# A minibinder against an Archaeoglobales DNA repair methyltransferase

A helix-borne tyrosine marked this site on methylated-DNA--protein-cysteine methyltransferase from Archaeoglobales. It lay beside a patch of isoleucines, with an asparagine and several charged residues nearby. The structures and outcomes below came from a structural model and are plausible predictions that no experiment has checked.

Target sequence: MIESLSVEWKVFVNVYIENGKVFKVEFSKNPVEEKFVSTTAKMLKKDLEKYFSGRRVDFRKYDVDLRVSSFVKSVLEIVKNIPYGKVVTYGYLARILKTSPRAIGIALKLNPVPVIIPCHRVVAKDGLGGFSAGVWIKRELLKLEGATFLSQQL

Starting binder: SEEEELYELVKNLAEEPANTREEFKKAIKILKKRMKKLGVEVLGEFLAFDEEEGPKYPAFLVVRYKGRLFIVYVYRREEGVAVVYKVKLVQ

Predicted complex (target, then binder):
């Protein structure tokens, strides 16, 4: 019922799938025991290996089970469309959703499936954002993608 | 549904030449103008046209219509024409 897989990068990226939907992604010092048989899980493992090798992958083809509030879901629905290798600001999203940059930041911290929904592609105007434990991983993900500001956001 | 209503309203508004990145950008500007006249306000856009790969959804418009937020998906059809493919309610 629950499938699990692990991809090695600078840390282990552990992914959990239930009923064909990804419901959790975590970065960890340790892998999880892999238990998966579905075509979806096999494809996702290959796509994650491709992504972490520095190749472009569009993860929107994978269904996710977002166990979050309506507001967080609205933020994440927009964020999943930010293209590979591009970033937008918290302020840009805040304007779209008629909320504050702080509220956007809080919502993004609640993303249960980072990488699949690319919350790392949302940054501050003058830096990555202020969360130290997530900042180094965020920096490495953006570096991996060769990320630049989205030219059409303004 | 609200998604179907908005889709029916905007589905033909993009039908413009889109063989190049510049043509696609022009099609998006025209689409935004036509949307505005129909009460569909574009709040933001993600333009990801990749001439080499031809991405499935080269533009995503976040719009407000009747007080609700939607994503309007625009892609380039094989005939070289921009087309609204899909609309999704965000809330």
């Amino acid at each position: 019922m629950i499938e699990s897989l692990s991809v090695e990068w600078k840390v282990f990226v552990n992914v959990y799938i239930e009923n064909g939907k990804v419901f959790k992604v975590e970065f960890s010092k340790n892998p999880v025991e892999e238990k998966f048989v579905s075509t979806t899980a096999k494809m996702l493992k290959k796509d994650l290996e491709k992504y972490f090798s520095g190749r472009r992958v569009d993860f929107r083809k994978y269904d996710v089970d977002l166990r979050v509030s309506s507001f967080v879901k609205s933020v994440l629905e927009i964020v999943k469309n930010i293209p590979y290798g591009k970033v937008v600001t918290y302020g840009y999203l805040a304007r779209i959703l008629k909320t504050s940059p702080r509220a956007i930041g809080i919502a993004l911290k609640l993303n249960p499936v980072p990488v699949i929904i690319p919350c790392h592609r949302v940054v501050a105007k003058d830096g990555l954002g202020g969360f130290s434990a997530g900042v180094w991983i965020k920096r490495e993900l953006l570096k991996l993608e060769g990320a630049t500001f989205l030219s059409q956001q303004l | 549904s609200e998604e179907e209503e908005l889709y029916e309203l905007v589905k033909n508004l993009a039908e413009e030449p889109a063989n190049t990145r510049e043509e696609f950008k022009k099609a998006i500007k025209i689409l935004k103008k036509r949307m505005k006249k129909l009460g569909v306000e574009v709040l933001g856009e993600f333009l990801a046209f990749d001439e080499e790969e031809g991405p499935k959804y080269p533009a995503f418009l976040v719009v407000r219509y009747k007080g609700r937020l939607f994503i309007v998906y625009v892609y380039r059809r094989e005939e070289g024409v921009a087309v609204v493919y899909k609309v999704k309610l965000v809330q």

The binder faced the target with four strands. On the first, Glu45 made a backbone hydrogen bond to target Tyr92, and Phe46 rested among target Ile78, Ile82, Val88, Tyr92 and Leu150. On the second, Val62 met target Ile78 and Ile96, while Phe60 lay against target Asn81.

## The first strand and the loop beyond it

With valine in place of Leu43 and aspartate in place of Ala48, the binder's predicted binding was improved. Position 43, on the first strand, only grazed target Ile96 with either side chain. In the loop, Asp48 kept alanine's contact with target Pro83 and added a salt bridge to target Arg56. Binder Phe46 also reached Pro83, and binder Arg64 gained a hydrogen bond to the backbone of target Ile96 and contact with target Lys98. The charge pairing may have helped, but neither mutation was tested alone. Both were carried forward in the running best.

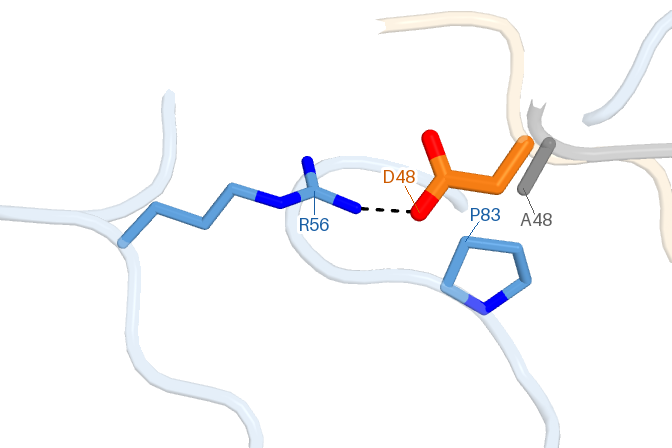
Aspartate (orange) in place of binder Ala48 (gray), with target Arg56 and Pro83 (blue). Here and below, any dashes link polar atoms that lie close in one sampled model; some don't hold up in repeat predictions, and the text doesn't count them.

Tyrosine in place of Phe46, together with methionine in place of Lys88, came out far behind in the prediction. Binder Phe46 had occupied a largely nonpolar patch, and Lys88, on the fourth strand, had formed a salt bridge with target Glu77. The variant could not be placed reliably on the target, so its new contacts were unknown.

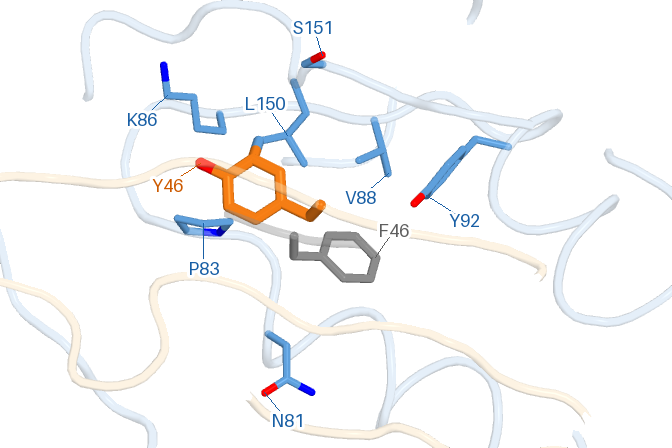
Tyrosine in place of binder Phe46, with target residues including Pro83, Val88, Tyr92 and Leu150.

When tyrosine in place of Phe46 was paired with glutamate in place of Tyr57, predicted binding was sharply reduced. The binder's loop residue Tyr57 had only brushed target Arg60, so it had little contact to lose. No dependable binding arrangement emerged.

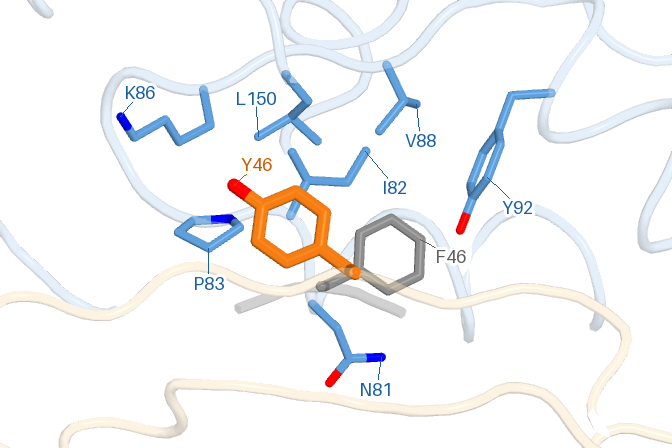
Tyrosine in place of binder Phe46, near target Ile82, Pro83, Val88 and Tyr92.

A variant carrying tyrosine in place of Phe46 and histidine in place of Pro55 was expected to be a much weaker binder. Its placement was also uncertain, although Pro55 in the binder's loop had made no lasting target contact. Tyr46 was common to these three variants and thus the likely cause, though it was never isolated. Burying a hydroxyl without a good hydrogen-bond partner is costly, which could explain the pattern.

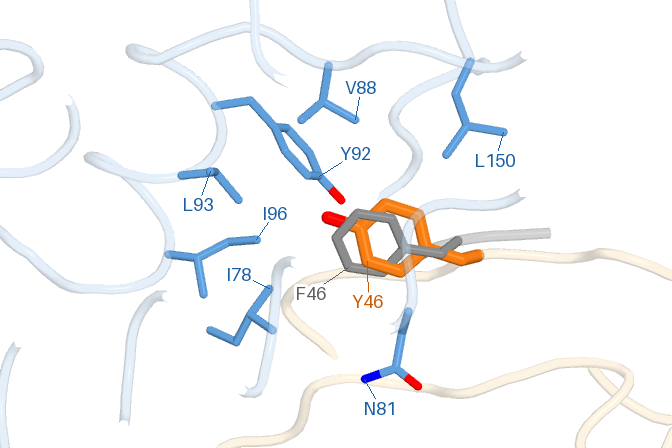
Tyrosine in place of binder Phe46, near target Ile78, Val88, Tyr92 and Ile96.

## The strands facing the target's helices

Lysine in place of Pro55 and leucine in place of Gln91 left predicted binding essentially unchanged. Binder position 55 still had no consistent partner, and position 91, at the end of the fourth strand, skimmed target Ser74 and Leu97 as before. Neither mutation was kept.

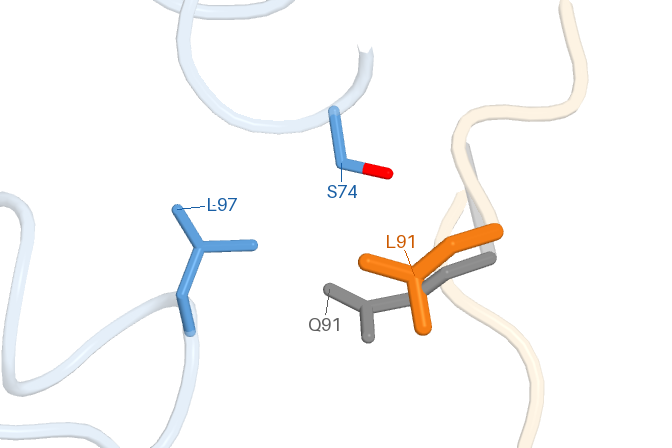
Leucine in place of binder Gln91, with target Ser74 and Leu97.

Glutamate in place of Val62, combined with tyrosine in place of Ile71, was predicted to weaken binding greatly. Binder Val62 had covered target Ile78 and Ile96, and Ile71 on the third strand had also leaned on Ile78. The model gave no trustworthy complex. A charge against these isoleucines, a bulkier ring beside them, or both could have been responsible.

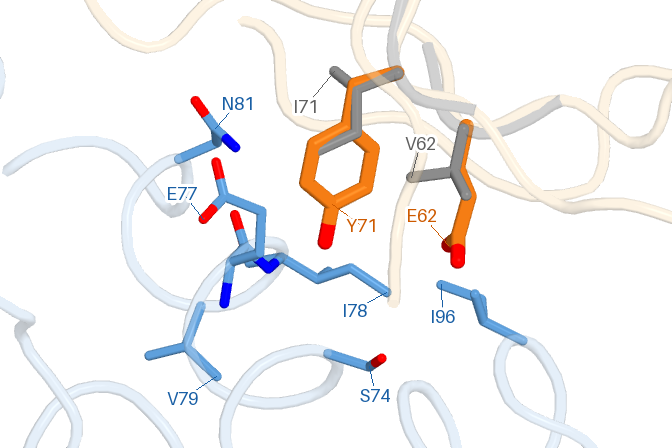
Glutamate in place of binder Val62 and tyrosine in place of Ile71, overlaid on the earlier pose near target Glu77, Ile78 and Ile96.

With asparagine in place of Phe46 and phenylalanine in place of Leu69, the design fell far behind in the prediction. Leu69, on the binder's third strand, had made only glancing contact with target Ile78, Ile96 and Leu97, whereas Phe46 had been closely packed. Replacing that ring with a small polar amide seemed the likelier cause, but the variant's position on the target was unresolved.

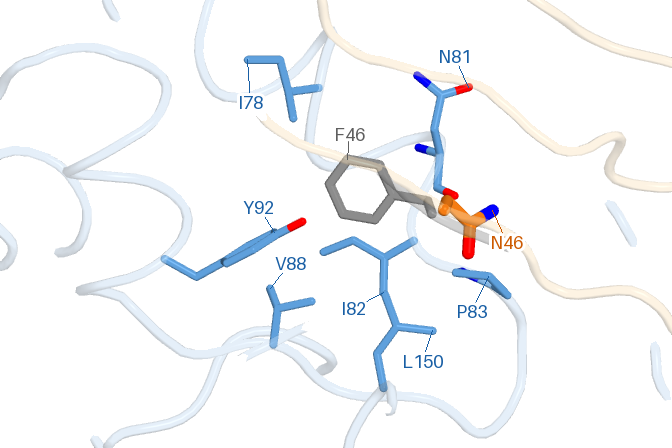
Asparagine in place of binder Phe46, overlaid on the earlier pose near target Ile78, Ile82, Val88 and Tyr92.

## The arginine side of the site and the edge by Tyr92

Predicted binding stayed about the same with asparagine in place of Asp48 and aspartate in place of Glu53. In the binder's loop, Asn48 still lay on target Pro83 but lost the salt bridge to target Arg56. Asp53 came just within reach of that arginine, where Glu53 had lacked a regular partner. The bridge therefore appeared dispensable. The running best was retained.

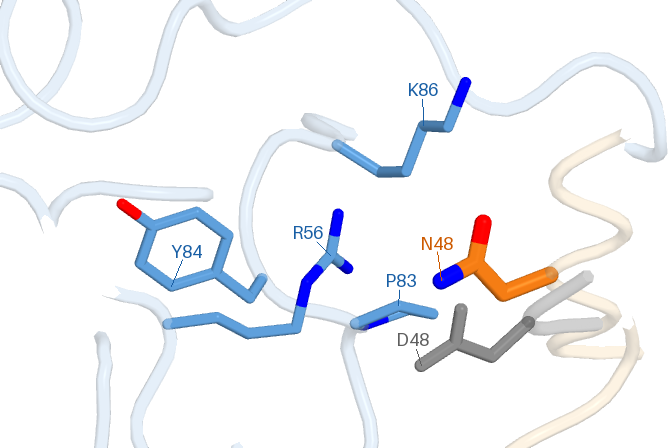
Asparagine in place of binder Asp48, with target Arg56, Pro83, Tyr84 and Lys86.

Tryptophan in place of both Phe60 and Leu69 gave what was expected to be a far weaker binder. In the running best, binder Phe60 had rested on target Arg60 and Asn81, with Leu69 at the fringe of the isoleucine patch. Either larger ring might have crowded the interface, but there was no reliable structure to show it.

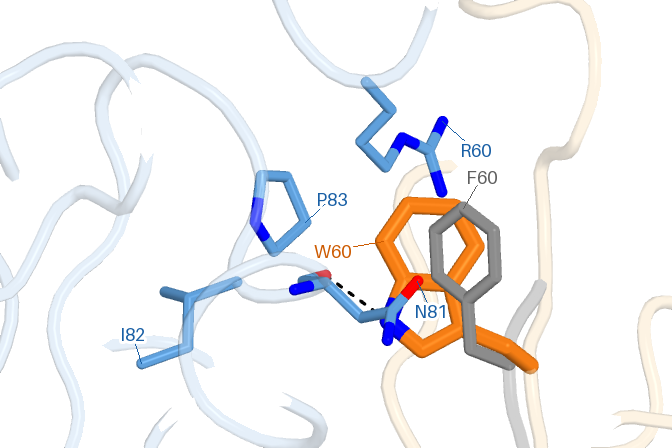
Tryptophan in place of binder Phe60, with target Arg60, Asn81, Ile82 and Pro83.

Tyrosine in place of Gly44, on its own, greatly reduced predicted binding. This glycine on the binder's first strand had lightly touched target Tyr92 and Ile96. The variant had no convincing placement, perhaps because the strand ran too close to the helix to fit a large side chain.

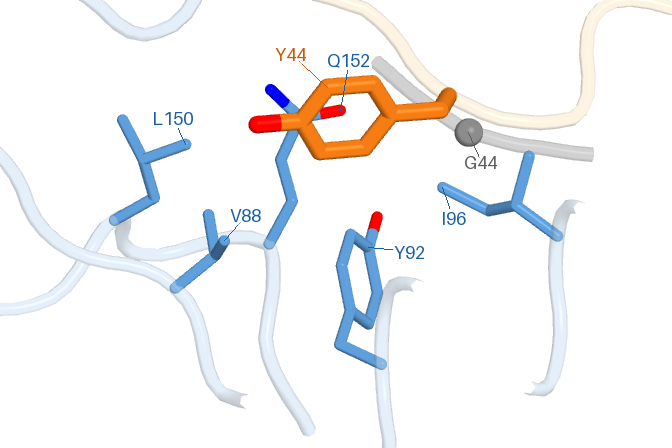
Tyrosine in place of binder Gly44, near target Val88, Tyr92, Ile96 and Leu150.

Serine in place of Phe60 was predicted to strengthen binding greatly. Where the ring had simply lain against target Arg60 and Asn81, the serine hydrogen-bonded to the arginine and still touched the asparagine. Binder Tyr73, on the third strand, now settled against Asn81 too. Binder Lys88 lost both its salt bridge to target Glu77 and its closeness to the like-charged target Lys80. A small polar residue probably suited this polar surface and left room for Tyr73. This variant became the running best.

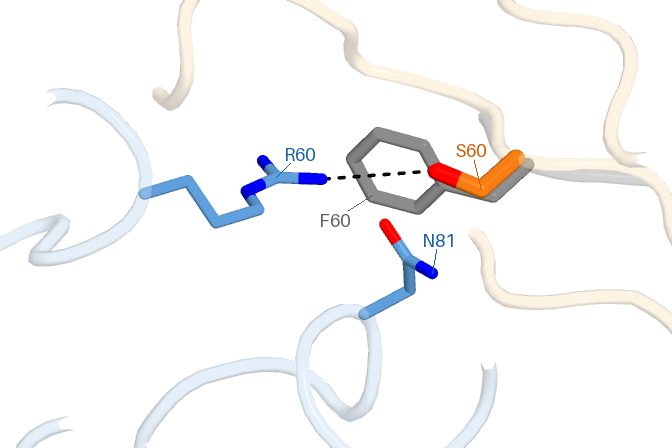
Serine in place of binder Phe60, with target Arg60 and Asn81.

## The second strand and its surroundings

Leucine in place of Asp48 with tryptophan in place of Arg64 came out behind in the prediction. Binder Leu48 kept contact with target Pro83 but could not pair with target Arg56. Trp64, like the arginine, bonded to the backbone of target Ile96 and touched target Lys98. Binder Ser60 switched its hydrogen bond from target Arg60 to Asn81, binder Val43 closed on target Ile96, and binder Gln91 left target Ser74. These scattered changes did not single out a cause.

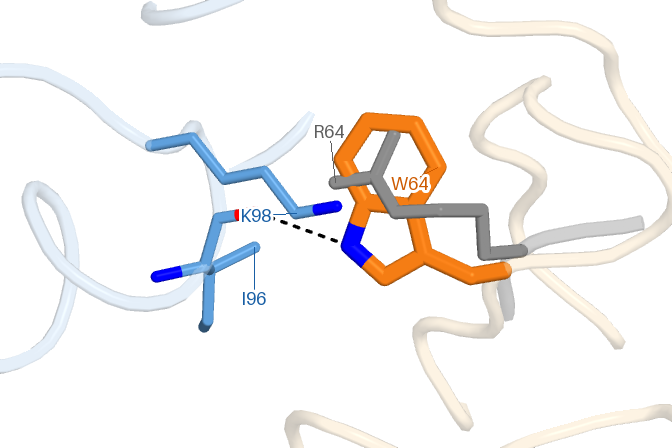
Tryptophan in place of binder Arg64, with target Ile96 and Lys98.

With tryptophan in place of Ser60, predicted binding was much reduced. The ring lay against target Arg60 and Asn81 without serine's hydrogen bond, and binder Tyr73 lost both its hydrogen bond and its packing with Asn81. Binder Lys88 returned to target Glu77 and Lys80. The contacts resembled those seen with Phe60, suggesting that bulk here kept Tyr73 from its partner.

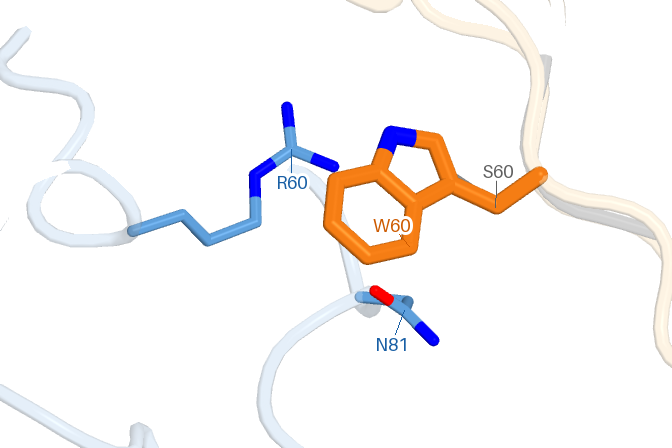
Tryptophan in place of binder Ser60, with target Arg60 and Asn81.

Tyrosine in place of Gly44, now alongside Ser60, was expected to make a far weaker binder. The ring touched target Val88, Tyr92, Ile96 and Leu150, and binder loop residues 55 to 57 gained contacts with target Asp58 and Arg60. However, binder Glu45 lost its backbone hydrogen bond to target Tyr92, binder Phe46 parted from that tyrosine, and binder Val62 left target Ile78. The added bulk apparently shifted the strands out of their seat.

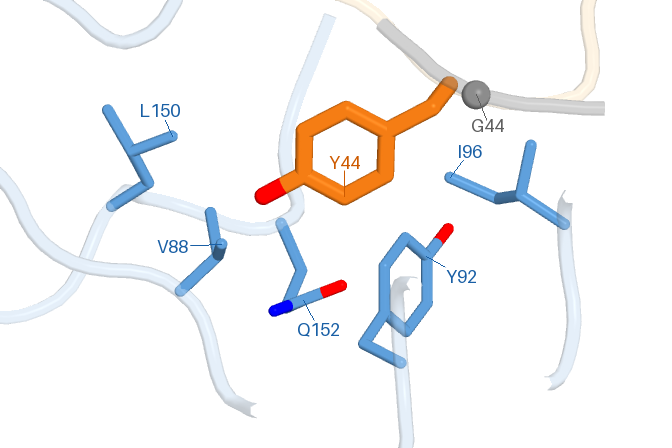
Tyrosine in place of binder Gly44, with target Val88, Tyr92, Ile96, Leu150 and Gln152.

Glutamate in place of Asp48 plus histidine in place of Ser60 came out far behind in the prediction. Binder Glu48 preserved the contacts with target Arg56 and Pro83, and His60 hydrogen-bonded to target Arg60 and Asn81. Yet binder Tyr73 again lost its hold on Asn81, and binder Lys88 moved back beside target Glu77 and Lys80. Histidine's size was the likelier culprit, implying that hydrogen bonding at binder position 60 was not enough.

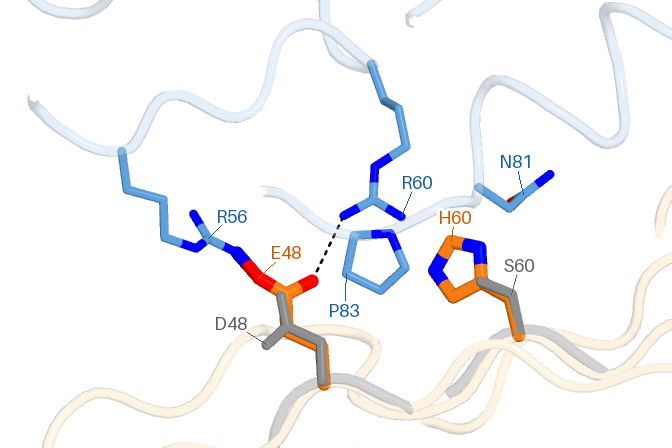
Glutamate in place of binder Asp48 and histidine in place of Ser60, with target Arg56, Arg60, Asn81 and Pro83.

Lysine in place of Pro55, tested alone, made no appreciable difference to predicted binding. The proline had grazed target Asp58 and Arg60, and the lysine found no lasting partner. Binder Asp50 gained contact with target Arg56, and binder Ser60 a hydrogen bond to target Asn81, without evident benefit. The mutation was not carried forward.

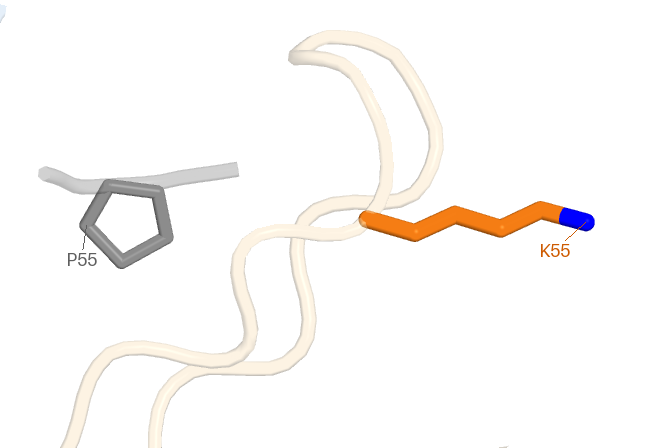
Lysine in place of binder Pro55, with the old binder overlaid on the new pose and no target residue near enough to draw.

## The interface as a whole

The best design overall carried valine in place of Leu43, aspartate in place of Ala48 and serine in place of Phe60. It came out far ahead of the start in the prediction, with a confidently modelled interface.

Final binder: SEEEELYELVKNLAEEPANTREEFKKAIKILKKRMKKLGVEVVGEFLDFDEEEGPKYPASLVVRYKGRLFIVYVYRREEGVAVVYKVKLVQ

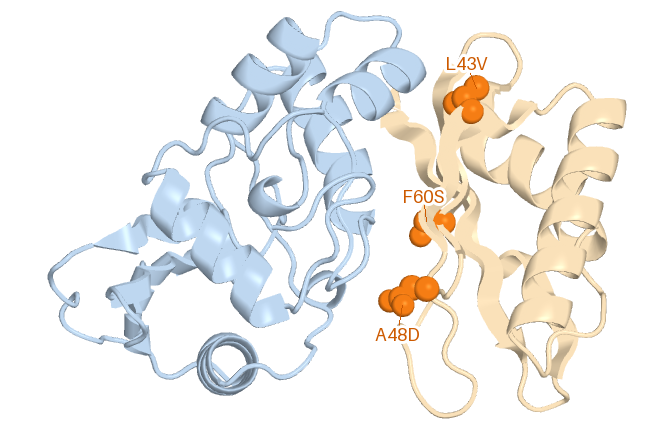
The final complex, with the target pale blue, the binder pale orange and side chains that differ from the start as orange spheres.

The predictions favored a nonpolar center on the binder: phenylalanine at 46 against target Ile78, Ile82, Pro83 and Tyr92, and valine at 62 over target Ile78 and Ile96. Beside it they favored a small polar residue, serine, at binder position 60, bonding to target Arg60 while binder Tyr73 engaged target Asn81. Hydrogen bonds involving backbone tied binder Glu45, Arg64 and Val90 to target Tyr92, Ile96 and Ser74, respectively. Aspartate or asparagine served at binder position 48, and positions 55 and 91 tolerated lysine and leucine, respectively.

The clearest things to avoid in the binder were a ring at position 60 and tyrosine in place of Gly44. Polar groups at 46, a charge at 62 and aromatic residues at 69 or 71 were also disfavored, though these were seen only in paired mutations. Added contacts did not make up for disturbing the fit around target Ile78, Asn81 and Tyr92.